User: My target is a nucleotide kinase from Enterococcus, and I'm starting from a nanobody. Residues are numbered straight along each chain.
Target: MKKLILISGTMGIGKSTITEELSKQTKQSVYLDGDWCWMMNPFIVNEENKDMVINNIHFLLNSFINNSMINVIYFCWVMDEQKIVDRVLNGIALEDIDVQHSSLIASPEKLQKNFEGDITTGKRTLSDLQRSLDRLPKYTELRSRKIDISHYSVAETVSKIRKIILASS
Starting nanobody: QVQLQESGGGLVQPGGSLRLSCIASGRTSDIYVVGWFRQVPGKERTFVSGISWGSGSAYYVNSVKGRFTISRDRAKNTVYLQMNSLKPEDTAVYYCAASEEGEPKDYWGQGTQVTVSS

A model of the two together, with the target as the first chain:
């Protein structure tokens, strides 16, 4: 049975790094970051572009589901509200698909630490940190397994998620 | 364009107090968040505290909670960091940083030295 693994988390928590490492350790897998569907110039958030992005995500996920060489699909995105998760799932063919959703959560201090280097180098701003901190509590309200990474390395987090994926067959 | 100038650093004994100031000048109308970082020689800058310009909501790293207080005076375009119960490990260059709404980068001050030594 194919698996669709959703990884959600606030910006800067490390979800892309963790999901990339998960995919490297999983044979016959693909990895999609929802932010790749927003790589446009200029960056404009409106209803037409939101619809285009969600439709493109649906197309890619359905393509992966239909490919006989792909057994595990990782989808990484902020997804801080259940309605966003539901909208992603409602557009794809989930018959005979094992859907699992994990949300990464952390202490405010872990998030602050993650942002320090990025702010210093100019990759992110103080405003990005504030928005990320404000978003963090929303993940407790999702219908997902919560993975608290406050005291875990990337390798430890990857190991923990892999055990969850294997246990739920 | 925003320019930031820190002041108020100096030499104090353990348990002492200092008040840092950060004065913003230039085009300040879009300032959204202001914060303090500190850097020990040979190490990366680390976050200390930040404050939302509009709401006044403040946040701190655990190592300074209860000892440091960040505040702002919007009429003077100034952010303060009141540092009490200072410890030798608080010794660093303290930098002010400001984010403007919609800008991809922060503005930084030149830094002010704080030295806590017996």
């Amino acid at each position: 049975m194919k698996k669709l693994i959703l990884i959600s988390g606030t910006m800067g928590i490390g979800k892309s790094t963790i999901t990339e490492e998960l995919s490297k350790q999983t044979k016959q897998s693909v990895y999609l970051d929802g932010d790749w569907c927003w790589m446009m110039n200029p960056f404009i958030v409106n209803e037409e572009n939101k619809d285009m992005v969600i439709n493109n995500i649906h197309f890619l996920l359905n393509s992966f589901i239909n490919n006989s060489m792909i057994n595990v699909i990782y989808f990484c995105w902020v997804m801080d509200e259940q309605k966003i998760v539901d909208r992603v799932l409602n557009g794809i063919a989930l018959e005979d698909i094992d859907v699992q959703h994990s949300s990464l959560i952390a202490s405010p201090e872990k998030l602050q630490k993650n942002f320090e280097g990025d702010i210093t180098t100019g990759k992110r701003t103080l405003s990005d940190l504030q928005r990320s901190l404000d978003r963090l509590p929303k993940y407790t309200e999702l219908r997902s397994r919560k993975i608290d990474i406050s005291h875990y390395s990337v390798a430890e987090t990857v190991s923990k998620i892999r055990k969850i994926i294997l246990a739920s067959s | 364009q925003v320019q930031l100038q820190e002041s108020g650093g100096g030499l104090v004994q353990p348990g002492g107090s200092l008040r840092l100031s950060c004065i913003a000048s230039g085009r300040t109308s879009d300032i959204y968040v202001v914060g303090w970082f500190r850097q020990v020689p040979g190490k990366e800058r680390t976050f200390v505290s930040g404050i939302s310009w509009g709401s006044g909501s403040a946040y701190y790293v655990n190592s300074v909670k209860g000892r440091f207080t960040i505040s702002r005076d919007r009429a003077k375009n100034t952010v303060y960091l009141q540092m009490n119960s200072l410890k030798p490990e608080d010794t660093a260059v303290y930098y002010c940083a400001a984010s403007e709404e919609g800008e991809p980068k922060d503005y930084w001050g030149q830094g002010t030295q704080v030295t806590v030594s017996s």
Everything we discuss is computed: the structures are modelled, and a prediction model's interface score, not a lab assay, decides whether a swap counts as better or worse. First trial: if we make Asp106Leu, do we lose affinity?

Expert: Yes, predicted affinity falls, so the starting design stays the current lead. Asp106 sits in the binder's CDR3, where its side chain hydrogen-bonds to the backbone of the target's Leu126 and rests against Thr125. With Leu106 the model finds no placement it trusts. A likely reason is that leucine is greasy and cannot make that hydrogen bond.

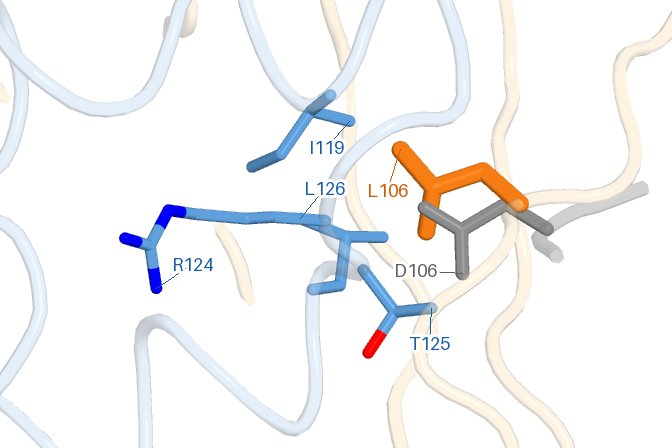
Asp106Leu, laid onto the earlier design's pose: old side chain gray, new one orange, and the target's Ile119, Arg124, Thr125 and Leu126 blue. Here and below, any dashes link polar atoms that lie close in one sampled model; the discussion ignores those that don't recur across predictions.

User: Would ordering Ser99Met give me a better binder than I have now?

Expert: No, a worse binder is predicted, and the lead is unchanged. Ser99, also in CDR3, uses its side chain to hydrogen-bond to the backbone of the target's Leu126 and Ser127, and it touches Ser127 as well. Met99 gets no dependable placement. Methionine is larger and has no hydroxyl, so it probably cannot replace those hydrogen bonds.

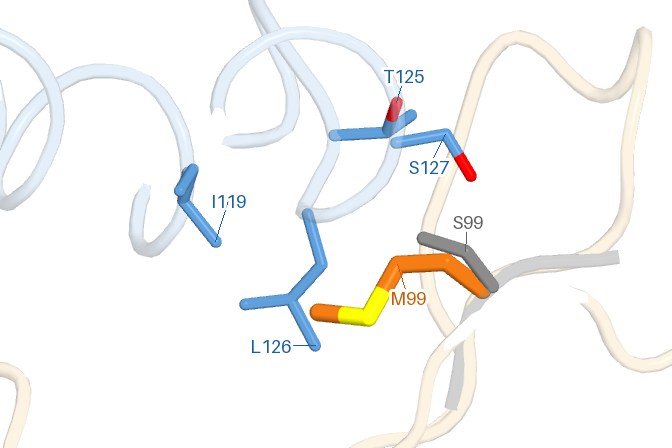
Ser99Met, laid onto the earlier design's pose, with the target's Ile119, Thr125, Leu126 and Ser127.

User: quick q: does the triple swap Ser52Asp, Ser57His and Tyr59Phe, all in CDR2, make the binder bind the target better?

Expert: Yes, predicted binding goes up by a large margin, and all three swaps enter the current lead. Ser52 only grazed the target's Gln130, whereas Asp52 hydrogen-bonds to it and sits against it. Ser57 had no steady contact, and His57 makes just a faint one with Asp134. Tyr59 lay on Leu129 and Leu133; Phe59 covers those plus Leu126 and Gln130. Away from the swaps, the binder's Lys105 now touches Gly122. Phenylalanine's greasier ring plausibly suits the leucines, but the trial cannot divide the credit among the three.

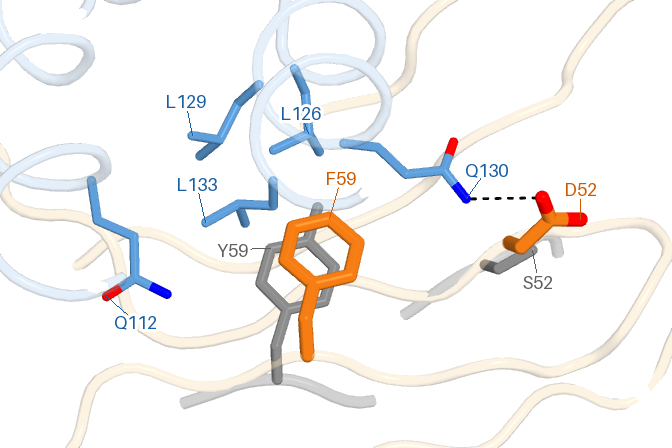
Tyr59Phe and Ser52Asp, with the target's Gln112, Leu126, Leu129, Gln130 and Leu133.

User: On that lead, could you say whether Val33Tyr is a favourable change for binding the target?

Expert: Unfavourable, and strongly so by the prediction; Val33 stays. This CDR1 valine nestles against the target's Leu126, Ser127 and Gln130. Tyr33 has no reliable modelled position. Tyrosine is much bulkier, so the likeliest explanation is that a spot filled by valine has no room for it.

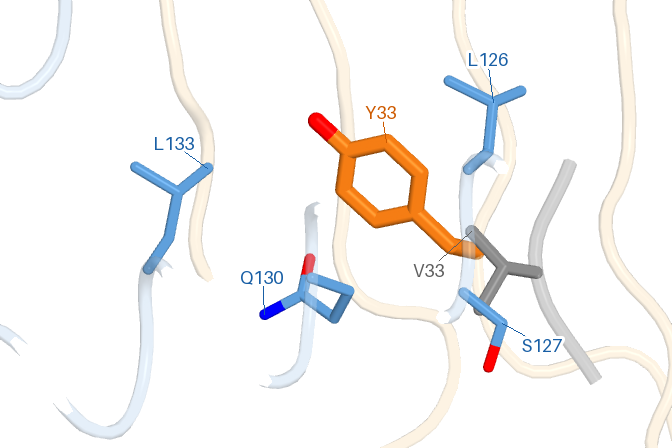
Val33Tyr, with the target's Leu126, Ser127, Gln130 and Leu133.

User: Will the target be bound less tightly after Phe59Tyr together with Asp106Asn?

Expert: Yes, much less tightly, according to the model, so the lead keeps Phe59 and Asp106. Phe59 was covering Leu126, Leu129, Gln130 and Leu133, while Asp106 held the Leu126 backbone and touched Thr125 and Leu126. Neither replacement is placed with confidence. Tyr59 brings back a polar hydroxyl and Asn106 removes a negative charge; either could hurt, and the pair doesn't show which does.

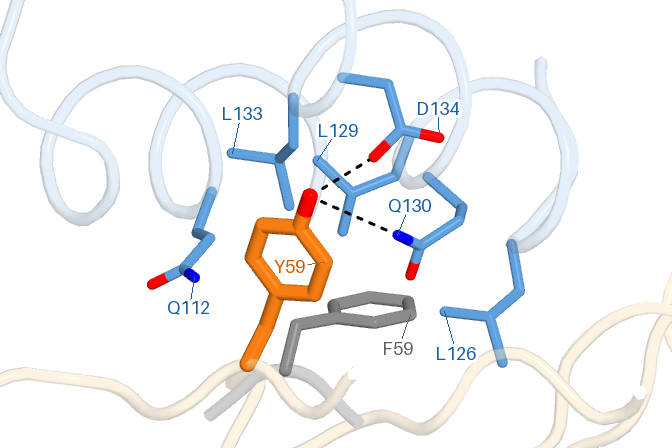
Phe59Tyr, with the target's Gln112, Leu126, Leu129, Gln130, Leu133 and Asp134.

User: If we make Ala97Gly and Pro104Gly, do we lose affinity?

Expert: Yes, a large loss of affinity is predicted, and neither swap is kept. Both residues are in CDR3 and have only light contact with the target: Ala97 with Leu126, Pro104 with Gly122 and Thr125. Neither glycine has a trustworthy position. Such small contacts hardly account for so big a drop. Glycine is more flexible than alanine or proline, so a looser loop may be part of it, though the two effects can't be separated.

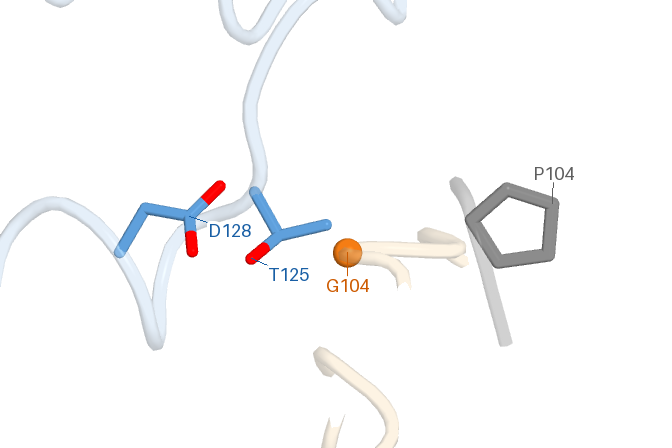
Pro104Gly, laid onto the earlier design's pose, with the target's Thr125 and Asp128.

User: Would ordering Asp30Gly plus Glu103His give me a better binder than I have now?

Expert: Yes, a better binder is predicted, and both swaps join the current lead. The contacts don't say why. Residue 30, in CDR1, has no steady contact with the target as either aspartate or glycine. Residue 103, in CDR3, brushes Thr125 as glutamate and does the same as histidine. Each swap removes a negative charge from the binder, which may matter at longer range, but that is a guess.

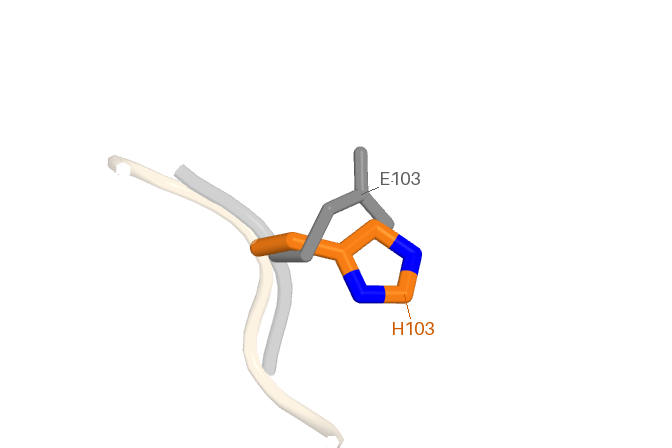
Glu103His, with no target residue close enough to be drawn.

User: quick q: does Tyr32Val with Ser99Ile make the binder bind the target better?

Expert: No, it is predicted to bind far worse, so the lead keeps Tyr32 and Ser99. Tyr32, in CDR1, has only a marginal contact with the target's Ser127. Ser99 does more, with its hydrogen bonds to the backbone of Leu126 and Ser127. Both new side chains lack a confident placement. Isoleucine, like the methionine tried earlier, cannot supply serine's hydrogen bonds, which probably contributes; Tyr32Val's share remains unknown.

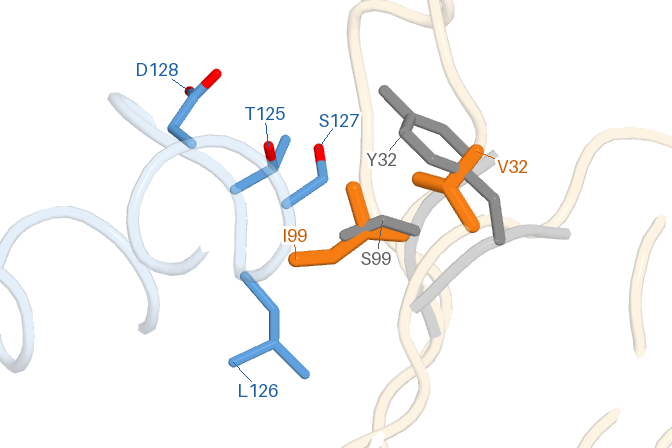
Ser99Ile and Tyr32Val, laid onto the earlier design's pose, with the target's Thr125, Leu126, Ser127 and Asp128.

User: Could you say whether Tyr32Ser, on its own, is a favourable change for binding the target?

Expert: Favourable, by the prediction, and Ser32 becomes part of the current lead. The contact itself hardly changes: tyrosine and serine both just reach the target's Ser127. So the big aromatic ring was apparently not needed here, and a small polar side chain does at least as well. Where the improvement comes from, the contacts leave open.

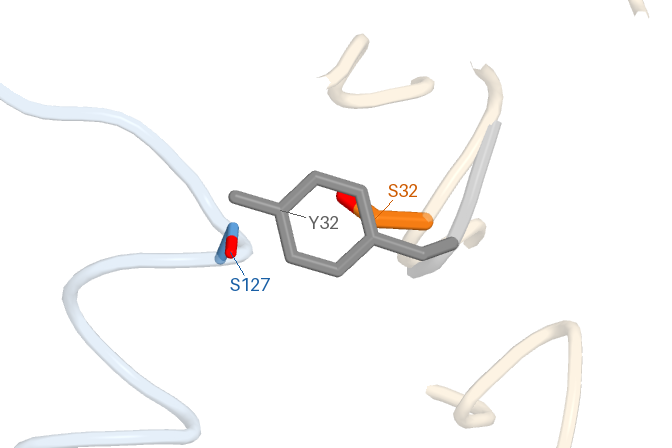
Tyr32Ser, with the target's Ser127.

User: Will the target be bound less tightly after Asp106Val?

Expert: Yes, far less tightly in the model's estimate, and Asp106 stays. Here the new side chain is placed: Val106 lies against Ile119 and Thr125, but the hydrogen bond to Leu126's backbone is gone. Phe59 also loses its contact with Leu126, and Lys105 its contact with Gly122. Ser32 gains a hydrogen bond to Ser127, which evidently doesn't compensate. As with leucine, a greasy side chain probably can't do aspartate's polar job.

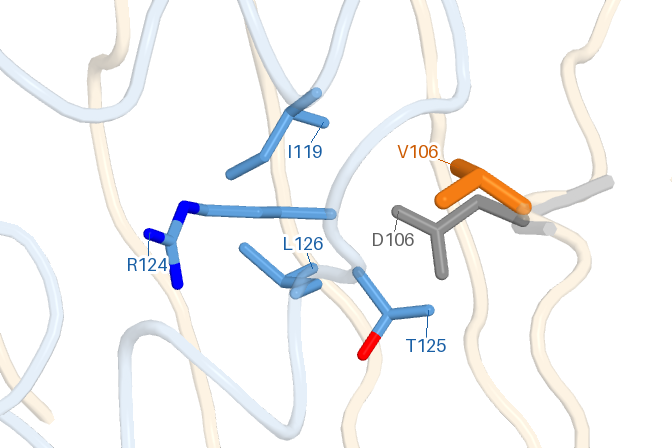
Asp106Val, with the target's Ile119, Arg124, Thr125 and Leu126.

User: If we make His103Lys and Asp106Glu, do we lose affinity?

Expert: Yes, predicted affinity drops sharply, and both swaps are left out. His103 was merely skimming Thr125, while Asp106 held the Leu126 backbone. Neither Lys103 nor Glu106 settles into a confident position. Glutamate keeps the negative charge but is longer, so charge alone may not be enough at 106. Since lysine changed at the same time, that stays tentative.

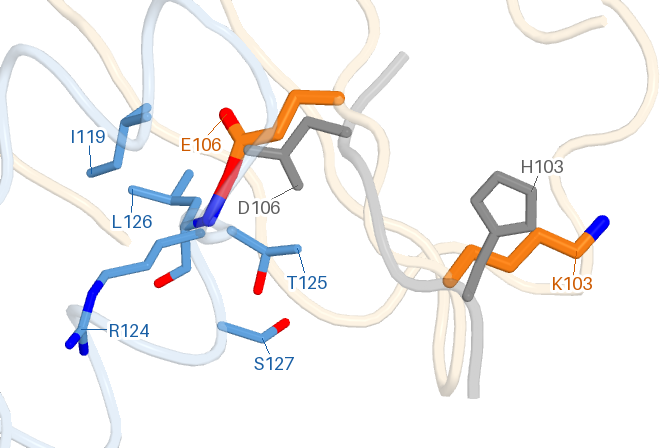
Asp106Glu and His103Lys, with the target's Ile119, Arg124, Thr125, Leu126 and Ser127.

User: Would ordering Gly35Met give me a better binder than I have now?

Expert: No, a much worse binder is predicted, and Gly35 remains. This residue closes CDR1 and just meets the target's Leu126. Met35 has no pose the model stands behind. Glycine has no side chain beyond a hydrogen, so a long methionine likely needs space that isn't there.

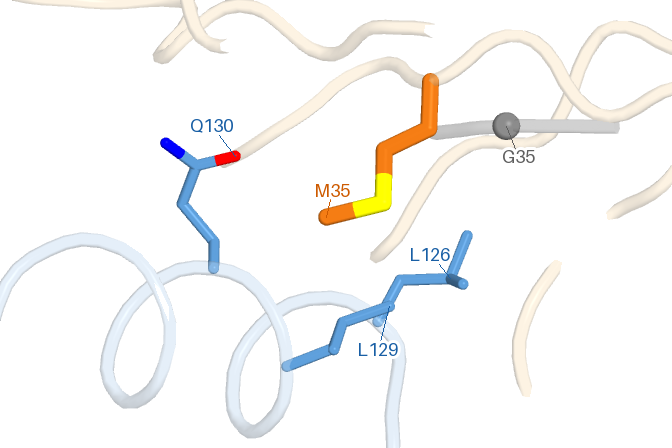
Gly35Met, with the target's Leu126, Leu129 and Gln130.

User: quick q: does combining Ser32Thr, Gly35Asn and Pro104Phe make the binder bind the target better?

Expert: No, the prediction is that it binds far worse, and the lead stands. All three residues it replaces touch the target only lightly: Ser32 at Ser127, Gly35 at Leu126, and Pro104 at Gly122 and Thr125. None of the new side chains is placed reliably. Each is larger than the one it replaces, so crowding is a fair suspicion, but the trial can't say at which position.

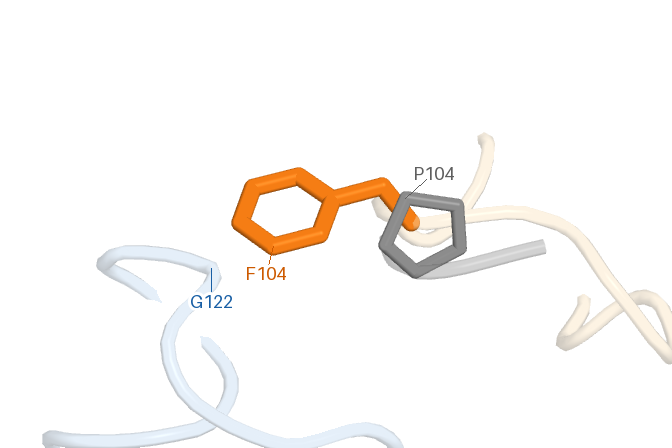
Pro104Phe, laid onto the earlier design's pose, with the target's Gly122.

User: Could you say whether Val33Ala, Val34Met and Asp106Tyr together are a favourable change for binding the target?

Expert: Unfavourable, with a large predicted loss, so none is adopted. Val33 and Asp106 both have substantial contacts, the first with Leu126, Ser127 and Gln130, the second with Thr125 and Leu126. Val34, in CDR1, only skirts Leu126. All three replacements lack a confident placement. Ala33 would offer less greasy surface and Tyr106 swaps a small charged group for a bulky ring; either might be to blame.

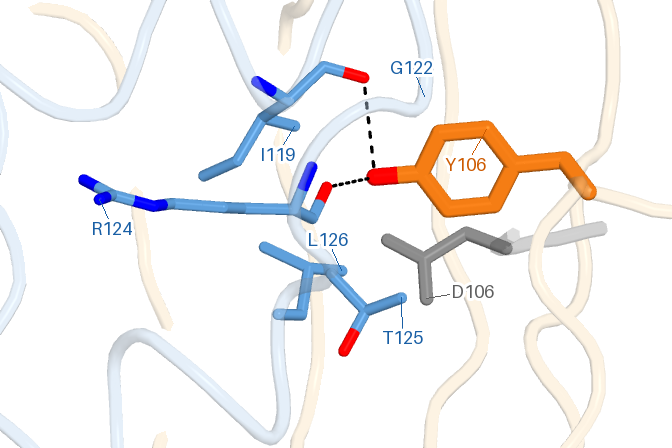
Asp106Tyr, with the target's Ile119, Gly122, Arg124, Thr125 and Leu126.

User: Will the target be bound less tightly after Asp52Asn?

Expert: No, about equally tightly, as predicted. With no gain, the lead keeps Asp52. Asn52 still hydrogen-bonds to the target's Gln130, though it sits against it less closely. Gln130 is polar but uncharged, which fits the idea that the hydrogen bond matters here more than the negative charge.

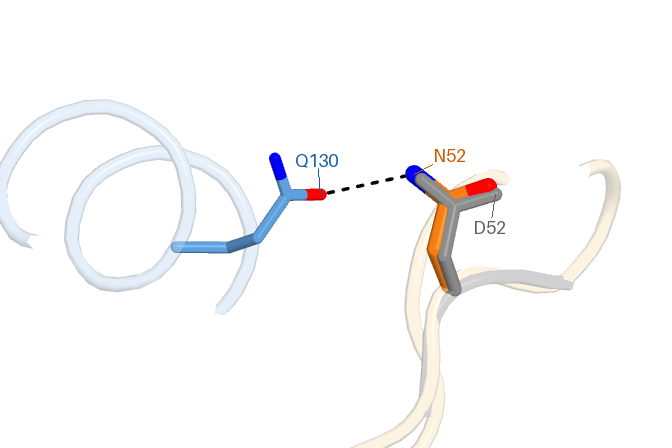
Asp52Asn, with the target's Gln130.

User: If we make Asp52Arg and Asp106Glu, do we lose affinity?

Expert: Yes, a steep fall in affinity is predicted, and both aspartates stay. Asp52 was bonded to Gln130 and Asp106 to the Leu126 backbone; neither Arg52 nor Glu106 is confidently positioned. Arginine is longer and reverses the charge at 52. Glu106 has now appeared in two poor combinations, which makes it suspect, but it has never been tried alone.

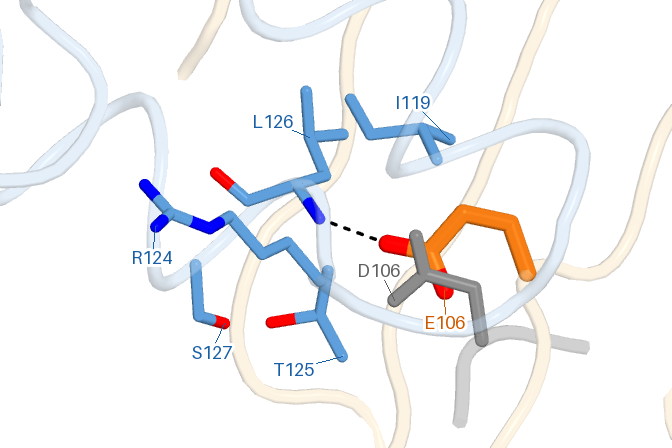
Asp106Glu, with the target's Ile119, Arg124, Thr125, Leu126 and Ser127.

User: Would ordering Gly35Tyr with Asp52Asn give me a better binder than I have now?

Expert: No, a far worse binder is predicted, and the lead is unchanged. Gly35 had its slight contact with Leu126, and Asp52 its hydrogen bond to Gln130; now neither new residue has a dependable pose. Asp52Asn alone made almost no difference, so suspicion falls on Gly35Tyr, whose bulk probably doesn't fit, though an effect of the pair isn't excluded.

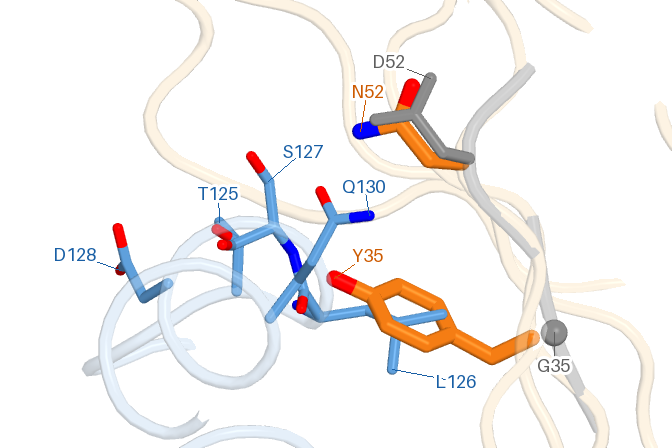
Gly35Tyr and Asp52Asn, laid onto the earlier design's pose, with the target's Thr125, Leu126, Ser127, Asp128 and Gln130.

User: Which design is best overall?

Expert: The one carrying Asp30Gly, Tyr32Ser, Ser52Asp, Ser57His, Tyr59Phe and Glu103His, predicted to be far better than the start.
Best design: QVQLQESGGGLVQPGGSLRLSCIASGRTSGISVVGWFRQVPGKERTFVSGIDWGSGHAFYVNSVKGRFTISRDRAKNTVYLQMNSLKPEDTAVYYCAASEEGHPKDYWGQGTQVTVSS

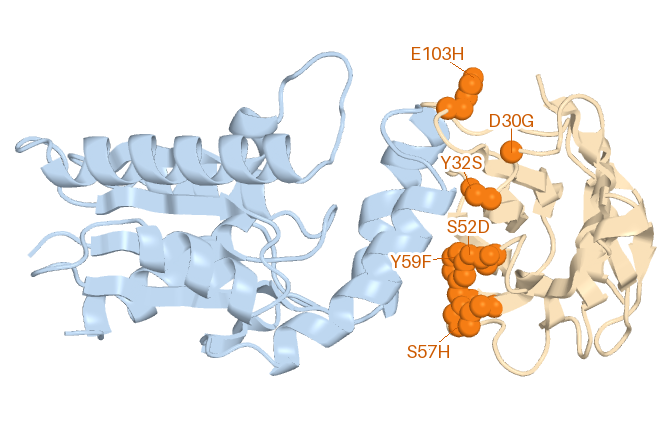
The whole final complex, target pale blue and binder pale orange, with the side chains that differ from the start as orange spheres.

User: So what does this target want from a binder?

Expert: The predictions favor a binder that covers the greasy patch around Leu126, Leu129 and Leu133 while bonding to the polar groups beside it.

For the greasy part, they favor a compact valine at 33, where tyrosine alone does badly, and phenylalanine at 59, though that swap was never tested alone. The framework's Phe37, Phe47 and Trp108 also cover this side of the target, reaching Ile119 between them, but were never varied.

For the polar part, keep Ser99 and Asp106, whose side chains hold the backbone at Leu126, with Ser99 also reaching Ser127. Greasy replacements fail alone at both: methionine at 99, leucine and valine at 106. Asparagine, glutamate and tyrosine at 106 also sit in poor designs, but always with other swaps. At 52, use a side chain that can hydrogen-bond to Gln130; aspartate and asparagine look equivalent, while arginine is doubtful.

Leave Gly35 alone: methionine there is predicted to be very harmful, and larger residues in combinations fared no better. At 32, small, polar serine beats tyrosine. Be wary of altering Ala97 and Pro104, though their individual roles are unresolved. The gain from Asp30Gly with Glu103His is worth keeping, but its cause is unknown.